# A helical minibinder on the strands and loops of Imm1

The binder covered a surface of β-strands and bordering loops on the immunity protein Imm1 from Actinopolymorpha, whose sequence here may represent a single domain.

Target: MADEPERPPDRFVLAYGDGPEMAEVSNVEELDALLDRITGEARADQCPCGVHIRTEAEWDGPRMSLGIGRDFSYLTFMTWHVDGDLDPGKPTEWWCGNDRGEIPAHRGIPVQTAREAAREFVRTGDLPTNVAWADNEASP

Starting binder, 68 residues: DYEALVQFLKELLRIAKENKDLAKIIYDLIYEEYKEFRKSSSPDDPDYTYQTSLFIDFLEEISKLIEQ

Modelled complex:
């Protein structure tokens, strides 16, 4: 007698805000709702946020990060980044937990582009394909 | 470098799983390393965002063992 339960959907963990806060999502709808909430909080507090996303199954596995709360974003996957020209041409500040982080100049990309990358990661668990990834050679 | 950090944290998690009385000690030590990393690292470091996320997730995993 074999009883095979339905496999649960793949889950992803987001780290953001104070503490940081940790939340799980299982699909794009949950991801978008959470990112909308984080956006509202970051704008209300005037505190742009770095959001880290990884697969739930592997704490040390594939992961990405994006910026939320400004008119532009940034995007990383593992040690790779995406170049962009929407930032003011100088490092930009983003917060996660009690400390600020900075993202180097020339990394500003459209928010919708970064969020589409996050959607693809949640759908596939793999490197998003909607952007051109750059290795981490020295930035100017 | 980040590859060394990943292997070090993986080994510590293995030790904590095998010796749960050490989990709190390991947590406290790595939390202090994380605080020092945040103070001393340049955001221009190409691995800064990746290493930040690794520390955060490691500390979360250890905290689960402490709560068992």
């Amino acid at each position: 007698m074999a009883d095979e339960p339905e496999r649960p959907p793949d889950r992803f963990v987001l780290a953001y805000g104070d503490g940081p806060e940790m939340a799980e999502v299982s699909n794009v709808e949950e991801l978008d709702a959470l990112l909308d909430r984080i956006t509202g909080e970051a704008r209300a507090d005037q505190c742009p946020c770095g959001v880290h996303i990884r697969t739930e199954a592997e704490w040390d596995g594939p992961r990405m990060s994006l910026g939320i709360g400004r008119d532009f974003s940034y995007l990383t996957f593992m040690t790779w980044h995406v170049d962009g020209d929407l930032d003011p041409g100088k490092p930009t500040e983003w917060w996660c937990g009690n400390d600020r982080g900075e993202i180097p100049a020339h990394r500003g990309i459209p928010v919708q582009t970064a969020r589409e990358a996050a959607r693809e990661f949640v759908r596939t668990g793999d490197l998003p394909t909607n952007v051109a990834w750059a290795d981490n050679e020295a930035s100017p | 470098d980040y590859e060394a950090l990943v292997q070090f944290l993986k080994e510590l998690l293995r030790i904590a799983k095998e010796n749960k009385d050490l989990a709190k000690i390991i947590y406290d030590l790595i939390y202090e390393e994380y605080k020092e990393f945040r103070k001393s690292s340049s955001p221009d470091d190409p691995d800064y965002t990746y290493q930040t996320s690794l520390f955060i997730d490691f500390l979360e995993e250890i905290s689960k063992l402490i709560e068992q």

The target's strands presented H52, R54 and R63, while its loops supplied W59, D60, T79 and N136. The binder's helix 3 lay across this surface, assisted by helices 1 and 2 and the loop preceding helix 3. All structures, and all gains, losses and ties described here, were computed rather than measured. Each variant was built on, and compared with, the best design so far. Replacements always refer to the binder.

## The surface around target W59 and R63

The first variant was D44Y/L54H. Loop residue D44 had grazed target P104, and L54 in helix 3 had rested against target D60 and R63. It scored below the starting design, with no reliable binding pose. Histidine may have fitted less well than leucine, although the tyrosine could also have been responsible.

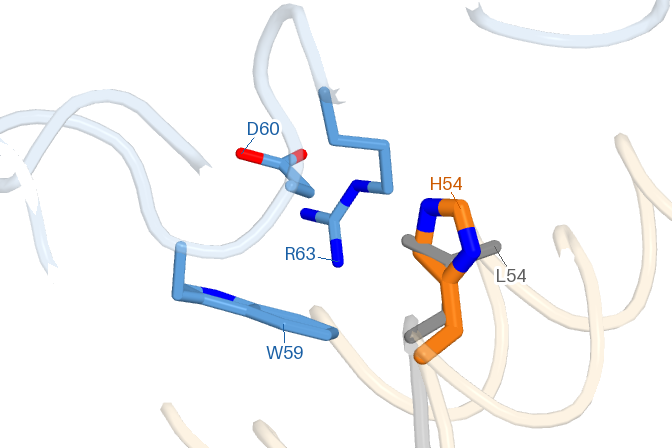
L54H with target W59, D60 and R63, showing the old side chain in gray, the new one in orange and target residues in blue. In every panel, a dashed line is a polar contact in that particular model; some don't hold up in repeat predictions, and the text doesn't count them.

In V6I/D57G, the helix 1 valine had only brushed target D60, whereas D57 in helix 3 had touched target W59 and formed salt bridges with R54 and R63. Predicted binding was stronger, and both replacements were kept. I6 packed against target D60, while G57 made little contact. Binder D47 and T49 gained hydrogen bonds to target N136 and T76, and T52 reached target H52, though binder R38 lost its salt bridge to D99. Removing the aspartate may have let the helix settle more favorably.

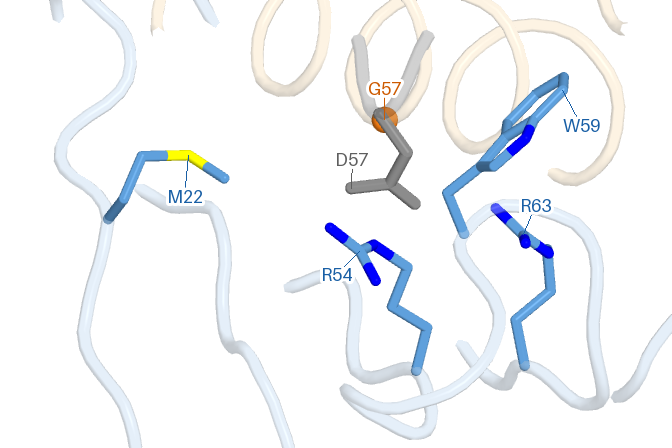
D57G with target M22, R54, W59 and R63.

I6N/D47G changed that isoleucine along with the loop aspartate, which lay against target T79 and hydrogen-bonded to N136. The variant scored far below the best design so far and could not be placed confidently. Lost nonpolar packing, a lost hydrogen bond or a more flexible loop could each have contributed.

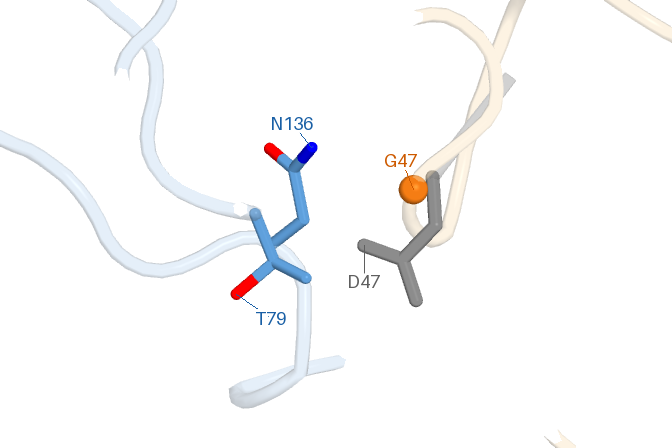
D47G with target T79 and N136.

## The target's T79 and N136 loops and the adjoining strands

E11K/D47N reversed a helix 1 charge that had no persistent target contact and neutralized the aspartate beside target T79 and N136. Predicted binding was essentially unchanged, and the variant was not kept. K11 stayed out of the interface, and N47 preserved both contacts, suggesting that they did not require a charge.

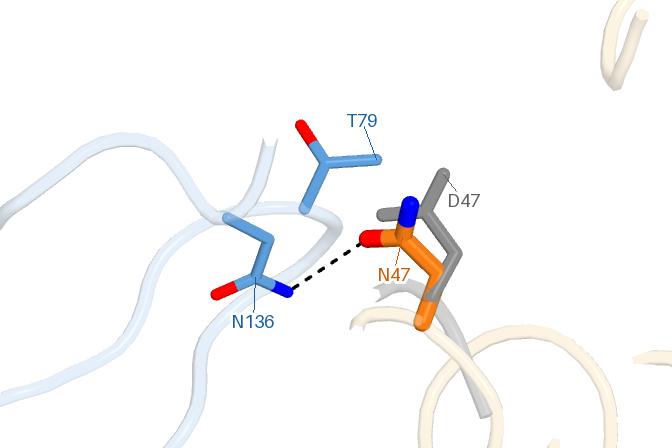
D47N with target T79 and N136.

K10N/G57Q replaced a helix 1 lysine salt-bridged to target D60 and the glycine that skimmed target R54 and W59. Predicted binding was much weaker, and no dependable pose emerged. Asparagine could not supply the ion pair, and glutamine may have crowded the space beneath helix 3.

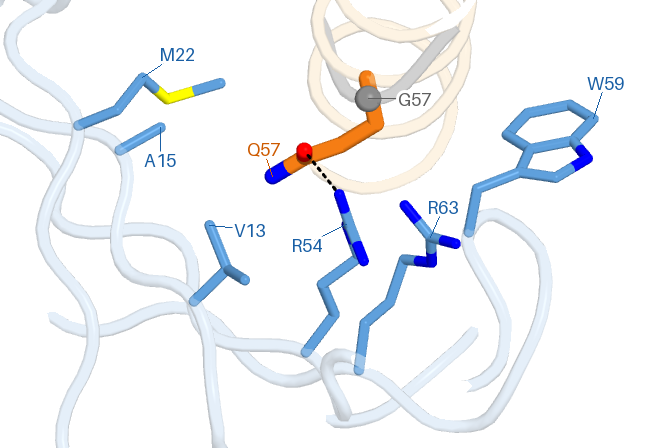
G57Q with target V13, A15, M22, R54, W59 and R63.

R38K/D47N altered the helix 2 arginine touching target D99 and the aspartate at target T79 and N136. It scored level with the best design so far and was set aside. K38 still touched D99, and N47 hydrogen-bonded to both N136 and E137 of the target, with no evident net benefit.

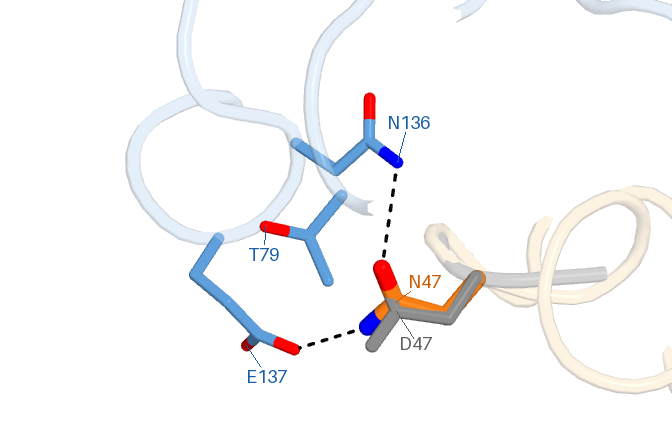
D47N with target T79, N136 and E137.

T49L/G57W enlarged two helix 3 residues, the threonine hydrogen-bonded to target T76 and the glycine near target R54 and W59. The score fell far below that of the best design so far, and the pose was uncertain. As with glutamine, bulk at position 57 was a plausible cause, but the leucine's effect was not separated.

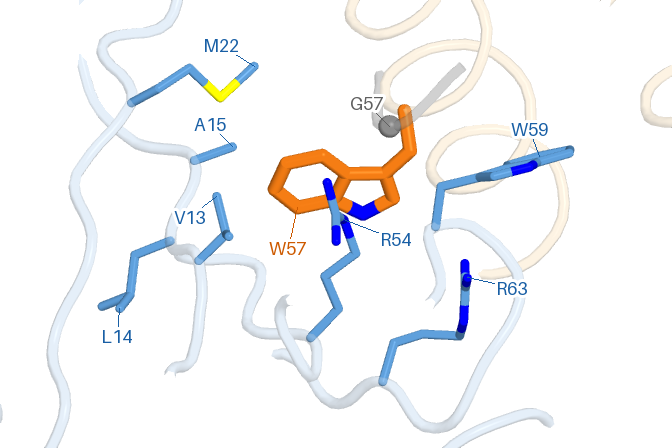
G57W with target V13, L14, A15, M22, R54, W59 and R63.

D47Q/L54Q put glutamine in place of the aspartate at target T79 and N136 and the leucine against target D60 and R63. Much weaker binding was predicted, without a credible pose. Glutamine may have been too long at position 47, too polar at position 54, or both.

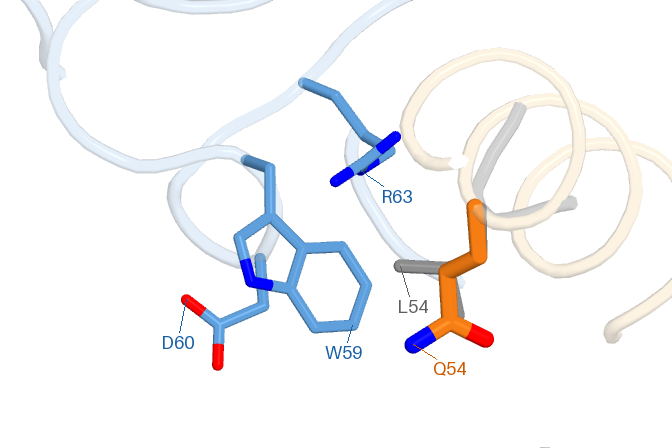
L54Q with target W59, D60 and R63.

Y2S/D47N changed two residues that lay against target T79, with D47 also bonded to N136. The score hardly moved, and neither replacement was retained. S2 made only glancing contact with T79, and N47 bonded to target E137 instead. The helix 1 tyrosine therefore appeared dispensable.

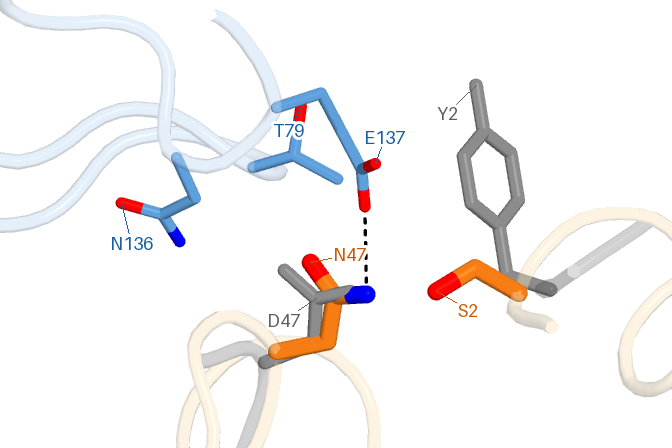
D47N and Y2S with target T79, N136 and E137.

In P46L/Y50Q, the loop proline had contacted target N136, including through a backbone hydrogen bond, and the helix 3 tyrosine had packed against target R63, M78 and T79. This variant scored far below the best design so far and had no trustworthy pose. The pair probably sacrificed loop rigidity, broad aromatic packing or both.

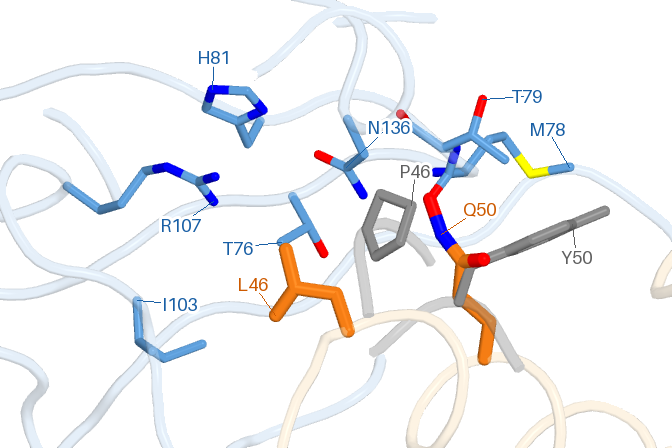
Y50Q and P46L with target T76, M78, T79, H81, I103, R107 and N136.

## The strand surface beneath helix 3

T49L/E60D replaced the threonine bonded to target T76 and shortened a helix 3 glutamate that rested on target M22. It scored above the best design so far and took its place. L49 packed against target H52, Y74 and I103. The binder's new D60 kept the M22 contact and formed a salt bridge with target R54, although binder K64 also came near that arginine. Nonpolar packing and the ion pair may both have helped, and the result pointed to tryptophan as the likelier liability in T49L/G57W.

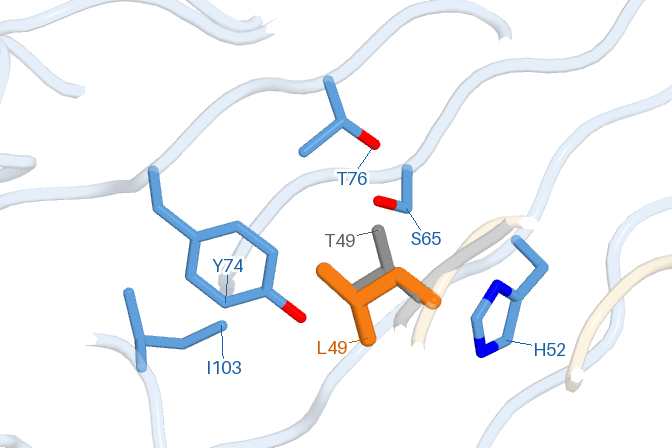
T49L with target H52, S65, Y74, T76 and I103.

D44G/Q51I changed a loop residue and a helix 3 residue, neither then in sustained contact with the target. Predicted binding strengthened, and both were carried forward. G44 lightly touched target E102 and P104, while I51 made no lasting contact. Binder L49 reached target S65, and R38 lost a hydrogen bond to the target's D99 backbone. These shifts did not clearly explain the gain, though glycine may have eased the loop's approach to acidic E102.

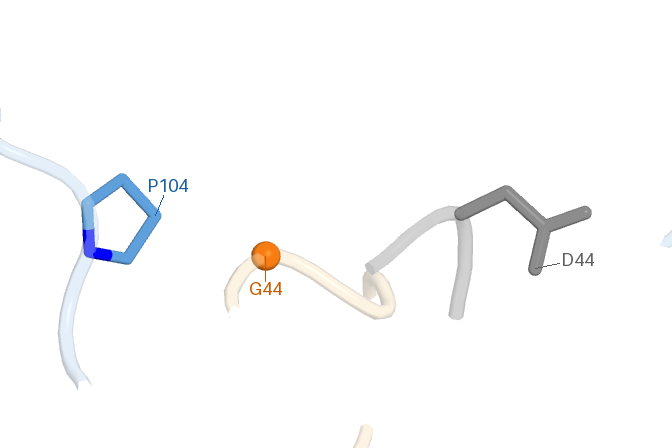
D44G with target P104, the old binder superimposed on the new pose.

R38F/L54Y introduced aromatic rings in place of the arginine, by then salt-bridged to target D99 again, and the leucine against target D60 and R63. Predicted binding weakened sharply. F38 touched D99 without an ion pair, and Y54 added contact with target W59 and a hydrogen bond to the target's D60 backbone. However, binder Y2 and D47 lost their packing on target T79, and I6 left target D60, suggesting that the added bulk displaced the binder.

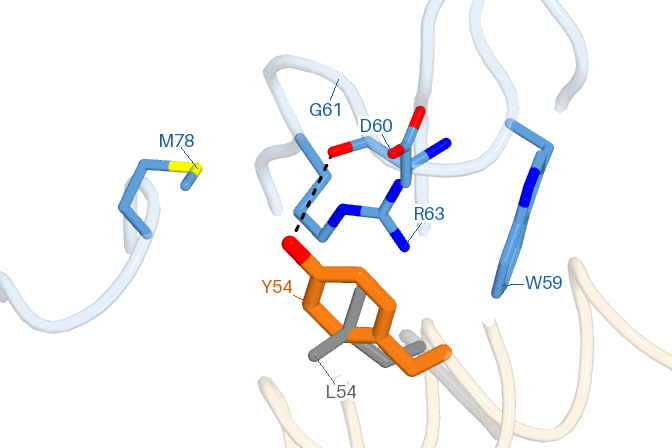
L54Y with target W59, D60, G61, R63 and M78.

L49Y/L54M replaced the leucine on target H52, S65 and Y74 and the leucine on target D60 and R63. The variant finished far below the best design so far. Y49 kept H52 but swung toward target G101 and I103, bonding to the E102 backbone. M54 additionally reached target W59, while binder I6 lost its packing and E61 its salt bridge to target R54. Leucine's compact, branched shape probably suited one or both sites better.

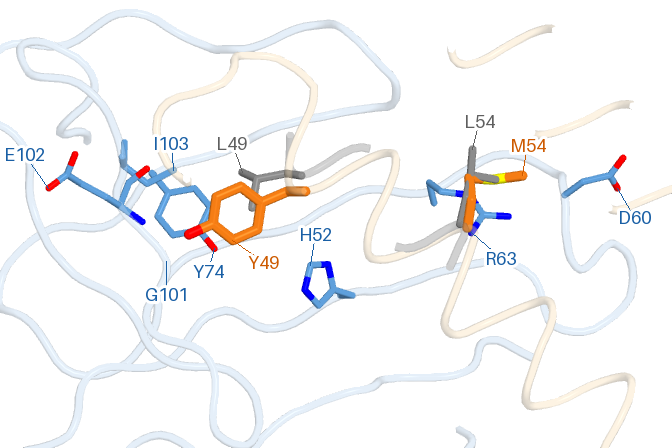
L49Y and L54M with target H52, D60, R63, Y74, G101, E102 and I103.

## The target's E102 strand and the interface rim

P43I/E61H changed a loop proline touching target E102 and a helix 3 glutamate that lay against target W59 and paired with R54. Stronger binding was predicted, and this became the best design so far. I43 spread across target G101, E102 and I103, while H61 retained W59 without the salt bridge. Broader nonpolar contact along the strand may explain the gain, although neither replacement was tested alone.

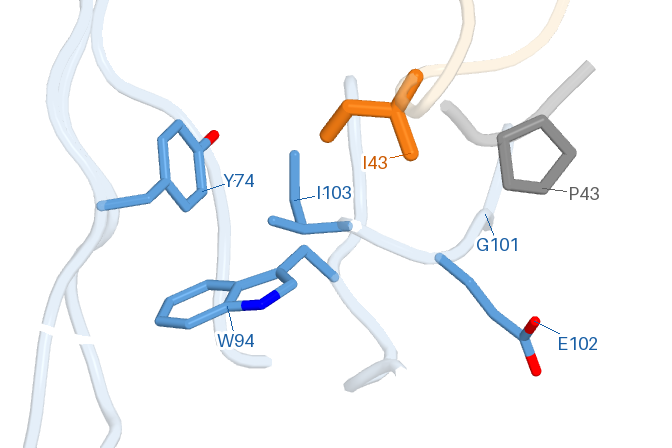
P43I with target Y74, W94, G101, E102 and I103, the old binder superimposed on the new pose.

R38K/D47N was then tried in this background. R38 had bonded to the target's C96 backbone and paired with D99, and D47, at target T79 and N136, sat near the like charge of E137. Predicted binding stayed about the same. K38 kept only the backbone bond, while N47 added a hydrogen bond to E137. The changes may have offset each other or simply mattered little.

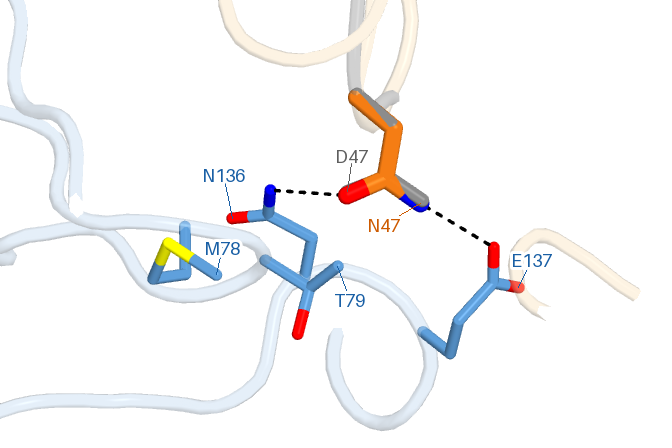
D47N with target M78, T79, N136 and E137.

F8E/D47N combined a helix 1 position lacking regular target contact with the same aspartate beside target T79, N136 and E137. It scored alongside the best design so far and was not adopted. E8 stayed clear of the target, and N47 again bonded to N136 and E137, suggesting that relieving the charge repulsion offered little.

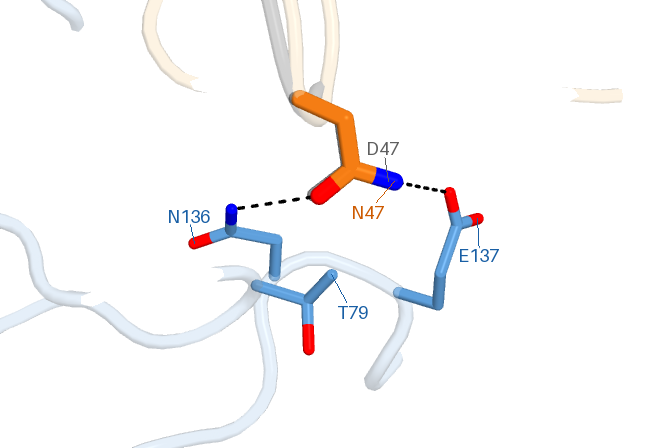
D47N with target T79, N136 and E137.

## The interface as a whole

The best design overall carried V6I/P43I/D44G/T49L/Q51I/D57G/E60D/E61H. It scored far above the starting design, with a confidently modelled interface.

Final binder: DYEALIQFLKELLRIAKENKDLAKIIYDLIYEEYKEFRKSSSIGDPDYLYITSLFIGFLDHISKLIEQ

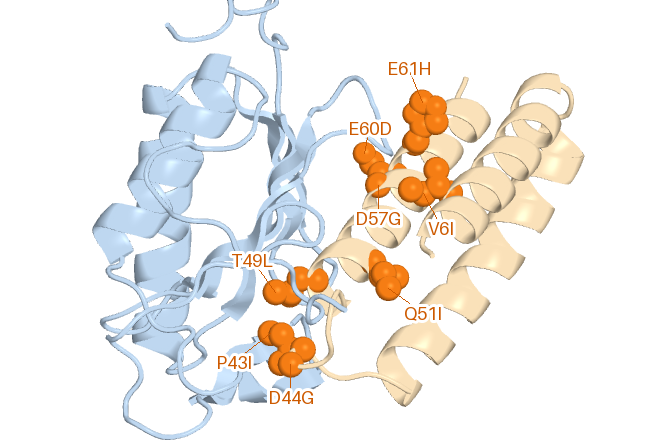
The final complex, with the target pale blue, the binder pale orange and side chains differing from the start shown as orange spheres.

Although paired replacements left individual contributions uncertain, the predictions favored a close-fitting helix 3. This meant leucine at binder position 49 over target H52, S65 and Y74, tyrosine at 50 against R63, M78 and T79, and leucine at 54 against target D60 and R63. Glycine was favored at binder position 57, with aspartate at 60 to pair with target R54.

Around this core, the preferred design placed binder L9, L13, F58 and H61 on target W59, and I6 and K10 on target D60. In the binder's loop, I43 covered the target's E102 strand, G44 bonded to it backbone to backbone, and either aspartate or asparagine served at 47. Modest or peripheral changes at binder positions 2, 8, 11 and 38 were tolerated. The predictions argued against large side chains at 57, tyrosine at 49, glycine or glutamine at 47, and replacing L54 or the P46/Y50 pair, even where a replacement added contacts of its own.